Student: The target is MGME1 from Nostoc, possibly a single domain of it: MCPEASRPYWESIQPVLEQIDTVRLVEGSVFHHDLSYSGKVDCIASYQGIPCICEWKTADKPKGSIEHLYEHPLQLTAYIGAANEYYRDYGIQLKHALLVVAIPEMPAEVFWFESTVIKDYWEQWEKRVAEYWQRRSVWG

The starting binder is a nanobody: QVQLQESGGGLVQPGGSLRLSCAASGDTIGFYSLGWYRQSPGKQRELVATISAFGLIKHVYSVKGRFTISRENAKNAWYLQMNSLKPEDTGVYYCHARDLFGDESWGQGTQVTVSS

Folding the sequences together gives this model.
């Protein structure tokens, strides 16, 4: 049972949860060995039949647009790259992401990331990783 | 889908040098992670070096300081400069490209033989 304070968030996301199947990973670790980063994903599953990373957030009000997600699209993209490398031998190949924002007393706000958008964010992610390793080389 | 062709292999004496090239066609390589792998007879294919789209380089320890990977996106190609070659470097060298979705392409392989 959810705590009373979290009930409005559960009710917000429940219709989206009904469209998720084929759960393959819950709160699982992902690694990208070539680029030396890692993370923990909320879920790998299918949304409306399409394999994806699924991540859950809460908010007081709708985000309204992808620009108001700040670093979340970049993080989701990093997770896709890591999951595809780390779980390659387990038949996982992801090209999409789902970000679900639970909002009290409202239906959840759903952000579906097409593979072309993911590819654009991957360029940004690789640049950030390259800058990180350049700084580590200088420092040590 | 990108297609890959290696060149530059051959027979060389210990201590010698070779430069392998990989030419790509069918797509541009700008956003690919690029690499070189090698396979000795009776052994599994092993990573030699990788270079990311933004120049992050990794080498297997046994070739560090002797081999240098580089990429030339304008020519749709990348290279492996192999110096101070040893008999244990003998094998078939494969170029490799992978995008973030895990789609991979491999070359046909080029033989490198290090012996006196």
């Amino acid at each position: 049972m959810c705590p009373e304070a979290s009930r409005p968030y559960w009710e917000s996301i429940q219709p989206v949860l009904e469209q998720i199947d084929t759960v393959r990973l819950v709160e699982g670790s992902v690694f990208h060995h070539d680029l030396s980063y890692s993370g923990k994903v909320d879920c790998i599953a299918s949304y409306q039949g399409i394999p994806c990373i699924c991540e859950w957030k809460t908010a007081d009000k709708p985000k309204g647009s992808i620009e108001h997600l700040y670093e979340h699209p970049l993080q989701l993209t990093a997770y896709i790259g890591a999951a595809n490398e780390y779980y390659r031998d387990y038949g996982i190949q992801l090209k999409h992401a789902l970000l679900v924002v639970a909002i009290p007393e409202m239906p959840a706000e759903v952000f579906w990331f097409e593979s072309t958008v993911i590819k654009d964010y991957w360029e940004q992610w690789e640049k950030r990783v390259a800058e990180y390793w350049q700084r580590r080389s200088v420092w040590g | 889908q990108v297609q890959l062709q290696e060149s530059g292999g051959g027979l060389v004496q210990p201590g010698g040098s070779l430069r392998l090239s990989c030419a790509a066609s069918g797509d541009t390589i700008g956003f690919y992670s690029l690499g070189w792998y090698r396979q000795s007879p009776g052994k599994q294919r092993e990573l030699v070096a990788t270079i990311s789209a933004f120049g992050l380089i990794k080498h297997v320890y046994s070739v560090k300081g002797r081999f240098t990977i580089s990429r030339e996106n304008a020519k749709n190609a990348w290279y492996l400069q192999m110096n101070s070659l040893k008999p244990e470097d003998t094998g078939v060298y494969y170029c490799h490209a992978r995008d973030l979705f895990g789609d991979e392409s491999w070359g046909q392989g080029t033989q490198v033989t290090v012996s006196s």

Where does it sit?

Tutor: On target helices carrying N84, K119, W122 and E126, and loops carrying D34, L35, R88 and K95. Numbering runs sequentially along each chain, without an antibody scheme. All structures and binding effects here are computed, and none is experimentally tested.

Student: Call the best nanobody so far the parent. With A to R at position 53, in CDR2, does it bind more or less avidly?

Tutor: More avidly, by prediction, so this becomes the parent. Alanine offers target E126 only a backbone hydrogen bond. Arginine forms a salt bridge with it and lies against target E123, plausibly suiting this acidic patch.

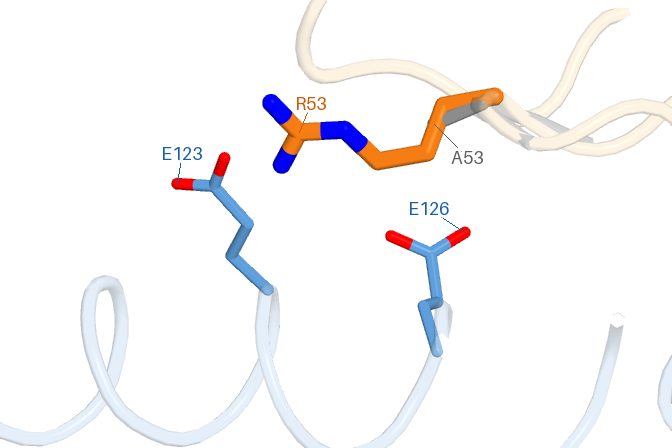
A to R at position 53 near target E123 and E126, with the old side chain gray, the new orange and target residues blue. In every panel, a dashed line is a polar contact in that particular model; the text goes by what most predictions agree on, which may be fewer bonds.

Student: Do T to D at position 50, R to K at 53 and G to K at 102 make a stronger partner?

Tutor: No, a far weaker one in prediction, with no reliable pose. Binder T50 touches target D34 and G102 lies near target R88, so both new charges might be repelled.

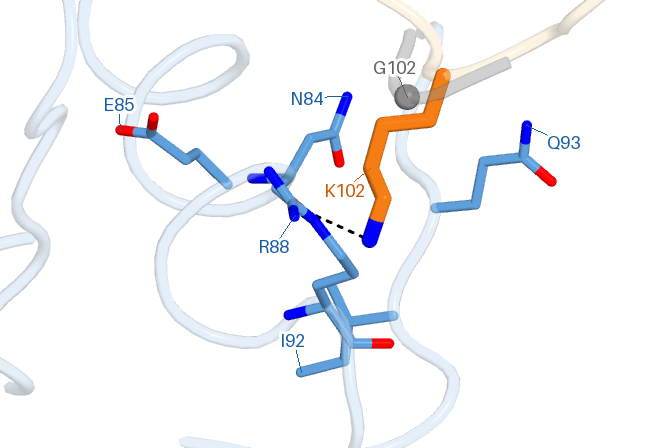
G to K at position 102, with target N84, R88 and Q93.

Student: Which way do F to Y at position 54 and L to Y at 100 push binding?

Tutor: Sharply downward, the model suggests, leaving the pose uncertain. Binder L100, in CDR3, nestles against target I80, I118, K119 and W122. Tyrosine may be too bulky there, though either edit could be responsible.

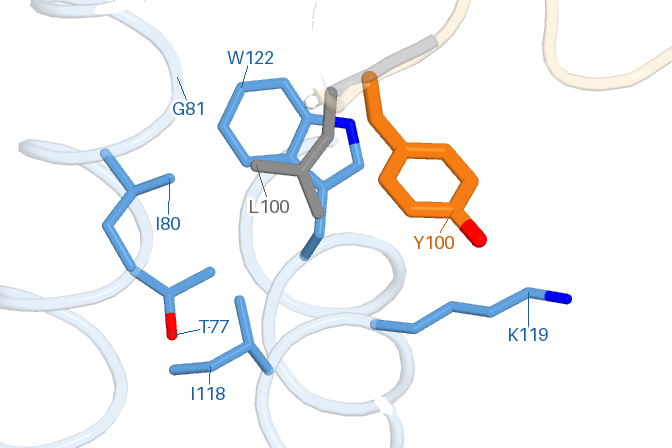
L to Y at position 100, with target I80, I118, K119 and W122.

Student: Is binding more avid with R to K at position 53, F to W at 54, F to Y at 101 and D to G at 103?

Tutor: Much less avid, as predicted, with no settled placement. Glycine cannot keep binder D103's salt bridge to target K95, and tyrosine adds a hydroxyl where F101 meets target I118. Their separate costs are unknown.

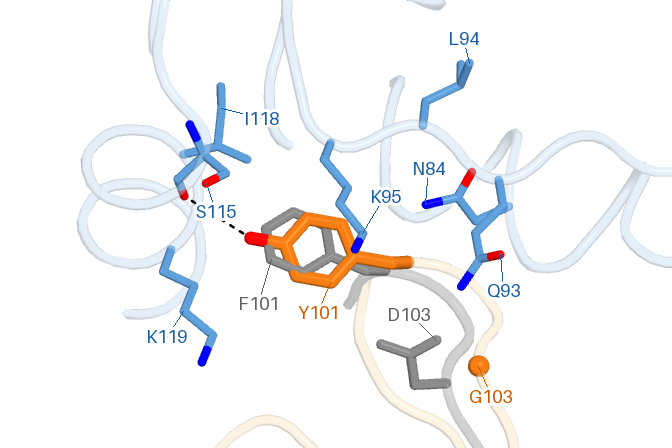
F to Y at position 101 and D to G at 103, with target Q93, K95 and I118.

Student: Does L to R at position 56 give the target a stronger partner?

Tutor: No, a weaker one is expected, without a dependable pose. Leucine covers target L35 and W133, and a charged side chain probably leaves that greasy patch poorly covered in this parent.

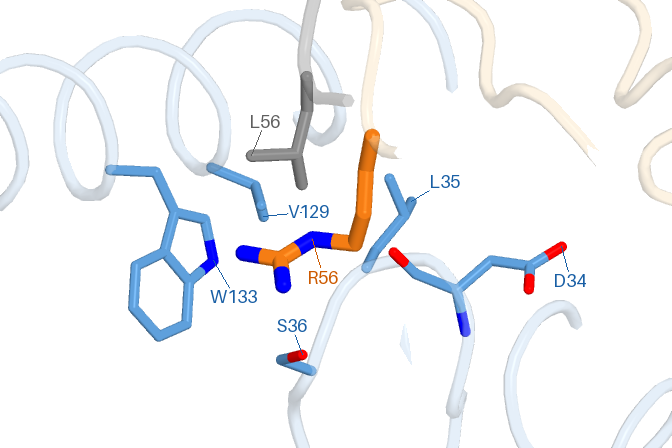
L to R at position 56, with target L35 and W133.

Student: Where does binding go with F to A at position 54, L to S at 100, F to D at 101 and D to S at 103?

Tutor: Far downward in the model, which finds no convincing pose. Large hydrophobic side chains go, along with the bridge to target K95, probably stripping away too much interface.

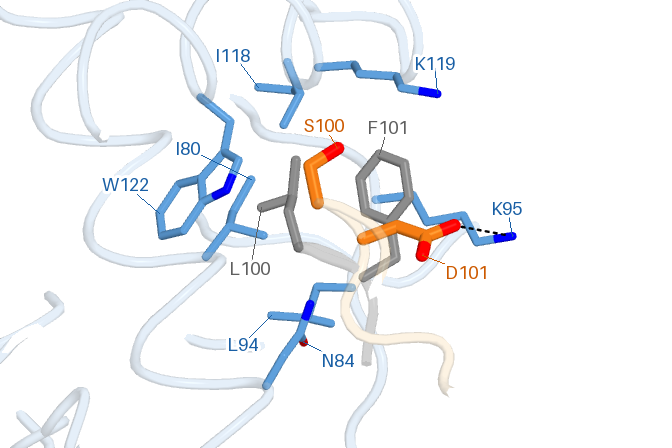
F to D at position 101 and L to S at 100, with target I80, I118 and W122.

Student: More or less avid with I to V at position 29 and G to D at 102?

Tutor: More avid, by prediction, and both carry forward. Glycine only grazes the target, whereas aspartate pairs with its R88. The pose shifts and CDR1 engages: V29 meets target K119 and E123, where isoleucine had no steady contact. Binder D27 also bridges to target K119, and G30's backbone bonds to target W122. The edits share the credit.

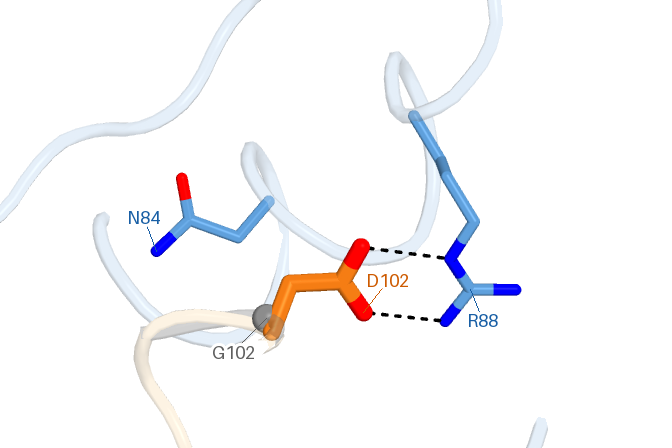
G to D at position 102, with target N84 and R88.

Student: Do Y to H at position 32, F to M at 54 and D to T at 102 yield a stronger partner?

Tutor: No, a weaker one, as modelled. Histidine hydrogen-bonds to target H32, but methionine leaves target L35 and W133, which F54 covers in the shifted pose. Threonine forfeits the bridge to target R88. Those losses may outweigh the new bonds.

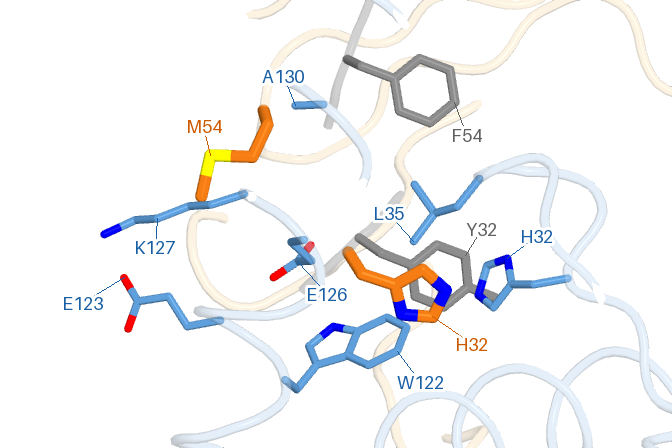
Y to H at position 32 and F to M at 54, with target H32, L35 and A130.

Student: Which way does F to I at position 54 move binding?

Tutor: Downward, by prediction. Isoleucine keeps target L35 and W133 but loses V129 and A130, and the binder's V29 and G30 contacts slip. The smaller side chain seems to fill this parent's interface less well.

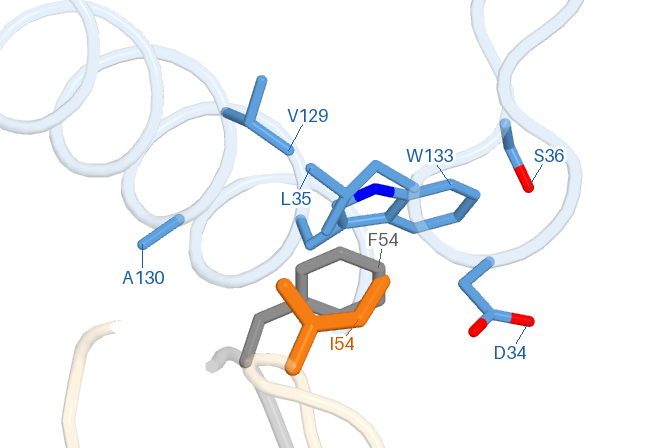
F to I at position 54, with target L35, V129, A130 and W133.

Student: How avid is the variant with S to V at position 52, F to H at 101 and D to S at 103?

Tutor: Less avid than the parent, in the model. Valine gains packing on target L35, but histidine loses phenylalanine's contacts with target I80, S115 and I118, and serine drops the bridge to target K95. CDR3's losses likely dominate.

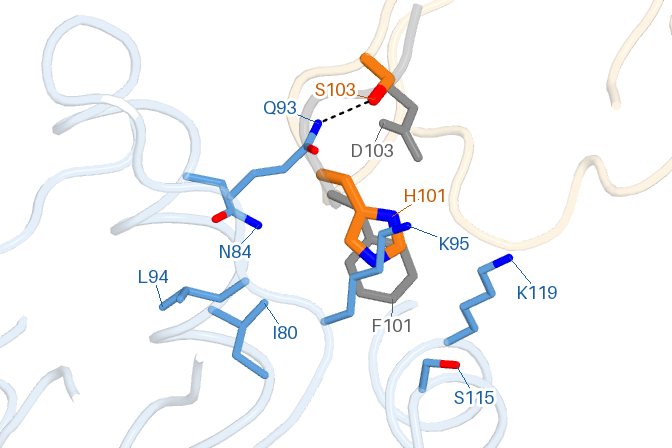
F to H at position 101 and D to S at 103, with target I80, Q93 and K95.

Student: Is it a stronger partner with F to Y at position 54, L to S at 100 and F to R at 101?

Tutor: No, a much weaker one is predicted, with no trustworthy pose. Each edit adds polarity against hydrophobic target surface, around L35, W122 and I118 respectively, which may explain it.

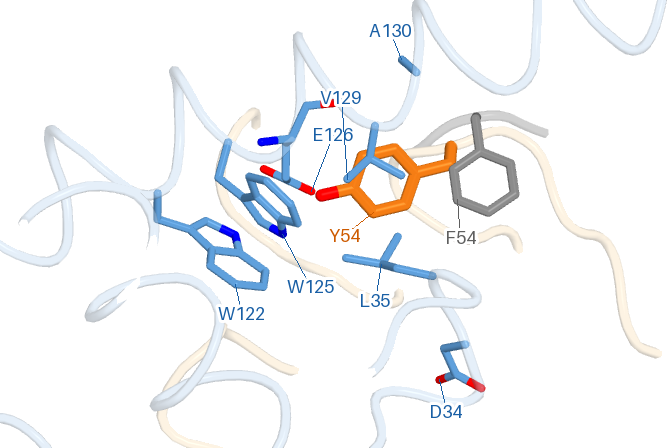
F to Y at position 54, laid onto the parent's pose, with target L35, V129 and A130.

Student: In which direction do G to W at position 30, Y to R at 32 and D to F at 102 take binding?

Tutor: Steeply downward, as computed. Neither new CDR1 residue holds a steady contact, whereas both old ones engage target W122. Phenylalanine rests against target R88 but cannot pair with its charge.

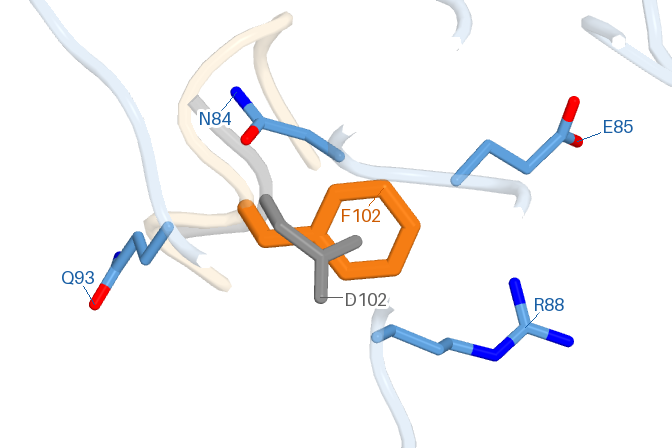
D to F at position 102, with target N84, E85 and R88.

Student: More or less avid with Y to F at position 32, L to Y at 56 and L to A at 100?

Tutor: Less avid, the prediction says. F32 still meets target H32 and W122, Y56 only brushes target D34, and A100 keeps leucine's contacts with target N84 and W122. These offer little explanation, though binder G30 loses its backbone bond.

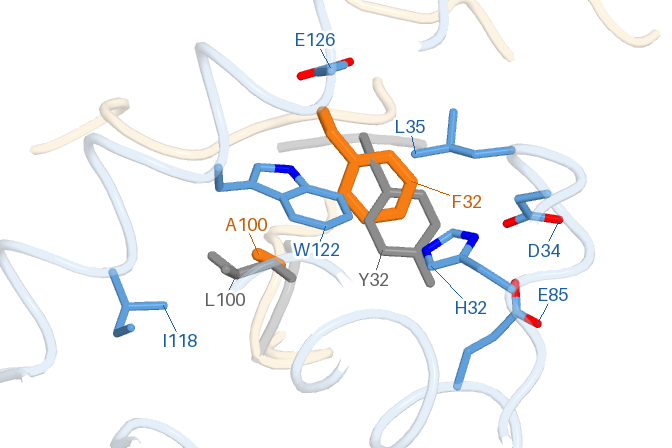
Y to F at position 32 and L to A at 100, with target H32, L35 and W122.

Student: Do S to K at position 33 and L to V at 100 make a stronger partner?

Tutor: No, a weaker one, by prediction. Lysine bridges to target D34, which serine hardly reaches, and valine preserves leucine's contacts. But binder V29 and G30 lose their hold, perhaps cancelling the gain.

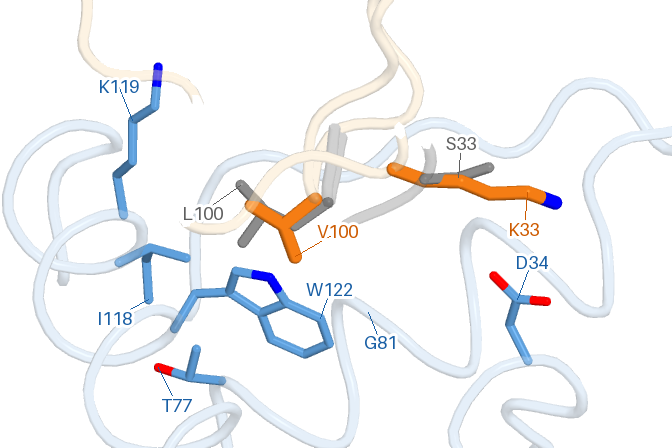
L to V at position 100 and S to K at 33, with target D34 and W122.

Student: Which way does binding go with F to I at position 31, S to R at 33 and L to V at 100?

Tutor: Upward in the model, making this the parent. Arginine bridges to target D34, valine keeps target N84 and W122, and position 31 stays peripheral. Binder L56 now covers the patch around target L35, while F54 moves to target E126 and K127. The previous round also has valine, so the difference points to R33, I31 or both.

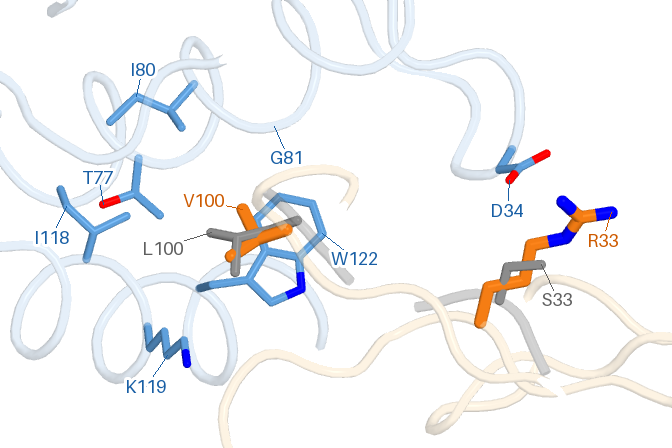
L to V at position 100 and S to R at 33, with target D34 and W122.

Student: Is binding more avid with S to T at position 52, R to S at 53, F to I at 54 and L to R at 56?

Tutor: More avid, by prediction, and all are kept. Threonine gains packing on target D34. Serine trades arginine's bridge, now to target E123, for a hydrogen bond to E126. Isoleucine takes over target L35, V129 and A130 from L56, while R56 bonds to target S36. The edits at 54 and 56 each lose alone in earlier parents, so this handover may be why they fit here.

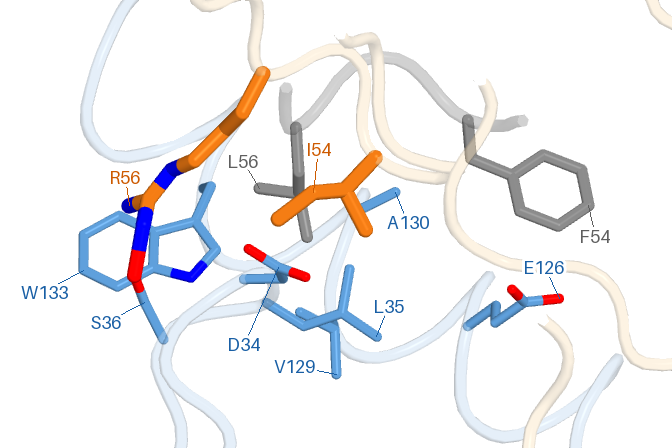
F to I at position 54 and L to R at 56, with target L35, S36, V129 and A130.

Student: Which design is best overall?

Tutor: That one, predicted to bind far better than the start, with a confidently modelled interface: QVQLQESGGGLVQPGGSLRLSCAASGDTVGIYRLGWYRQSPGKQRELVATITSIGRIKHVYSVKGRFTISRENAKNAWYLQMNSLKPEDTGVYYCHARDVFDDESWGQGTQVTVSS

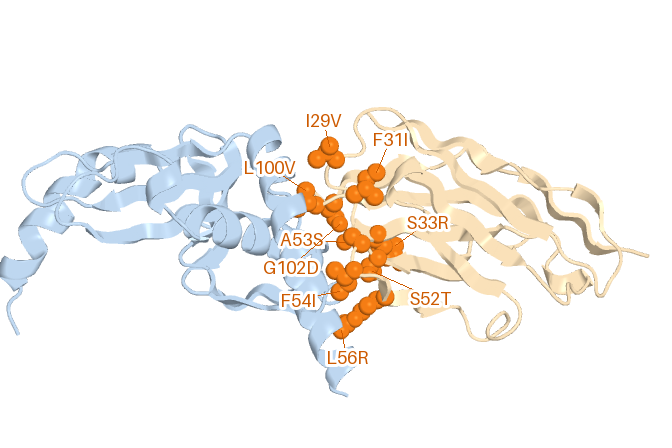
The final complex, target pale blue and binder pale orange, with side chains that differ from the start as orange spheres.

Student: What does this target want from a binder?

Tutor: The predictions favor hydrophobic contacts bordered by complementary charges. In CDR3, that means F101 against target I80 and I118, a modest aliphatic residue at 100 against target W122, and aspartates at 102 and 103 for target R88 and K95.

In CDR1, they favor D27 and V29 at target K119, G30 and Y32 at target W122, and R33 opposite target D34. CDR2 should offer target E126 a hydrogen bond or positive charge from 53, and cover the target's L35 patch with a hydrophobic residue at 54 or 56.

They argue against polar replacements at 100 and 101, removing the CDR3 aspartates, and gaining a contact at the expense of CDR1's hold, though most of that evidence comes from combined edits.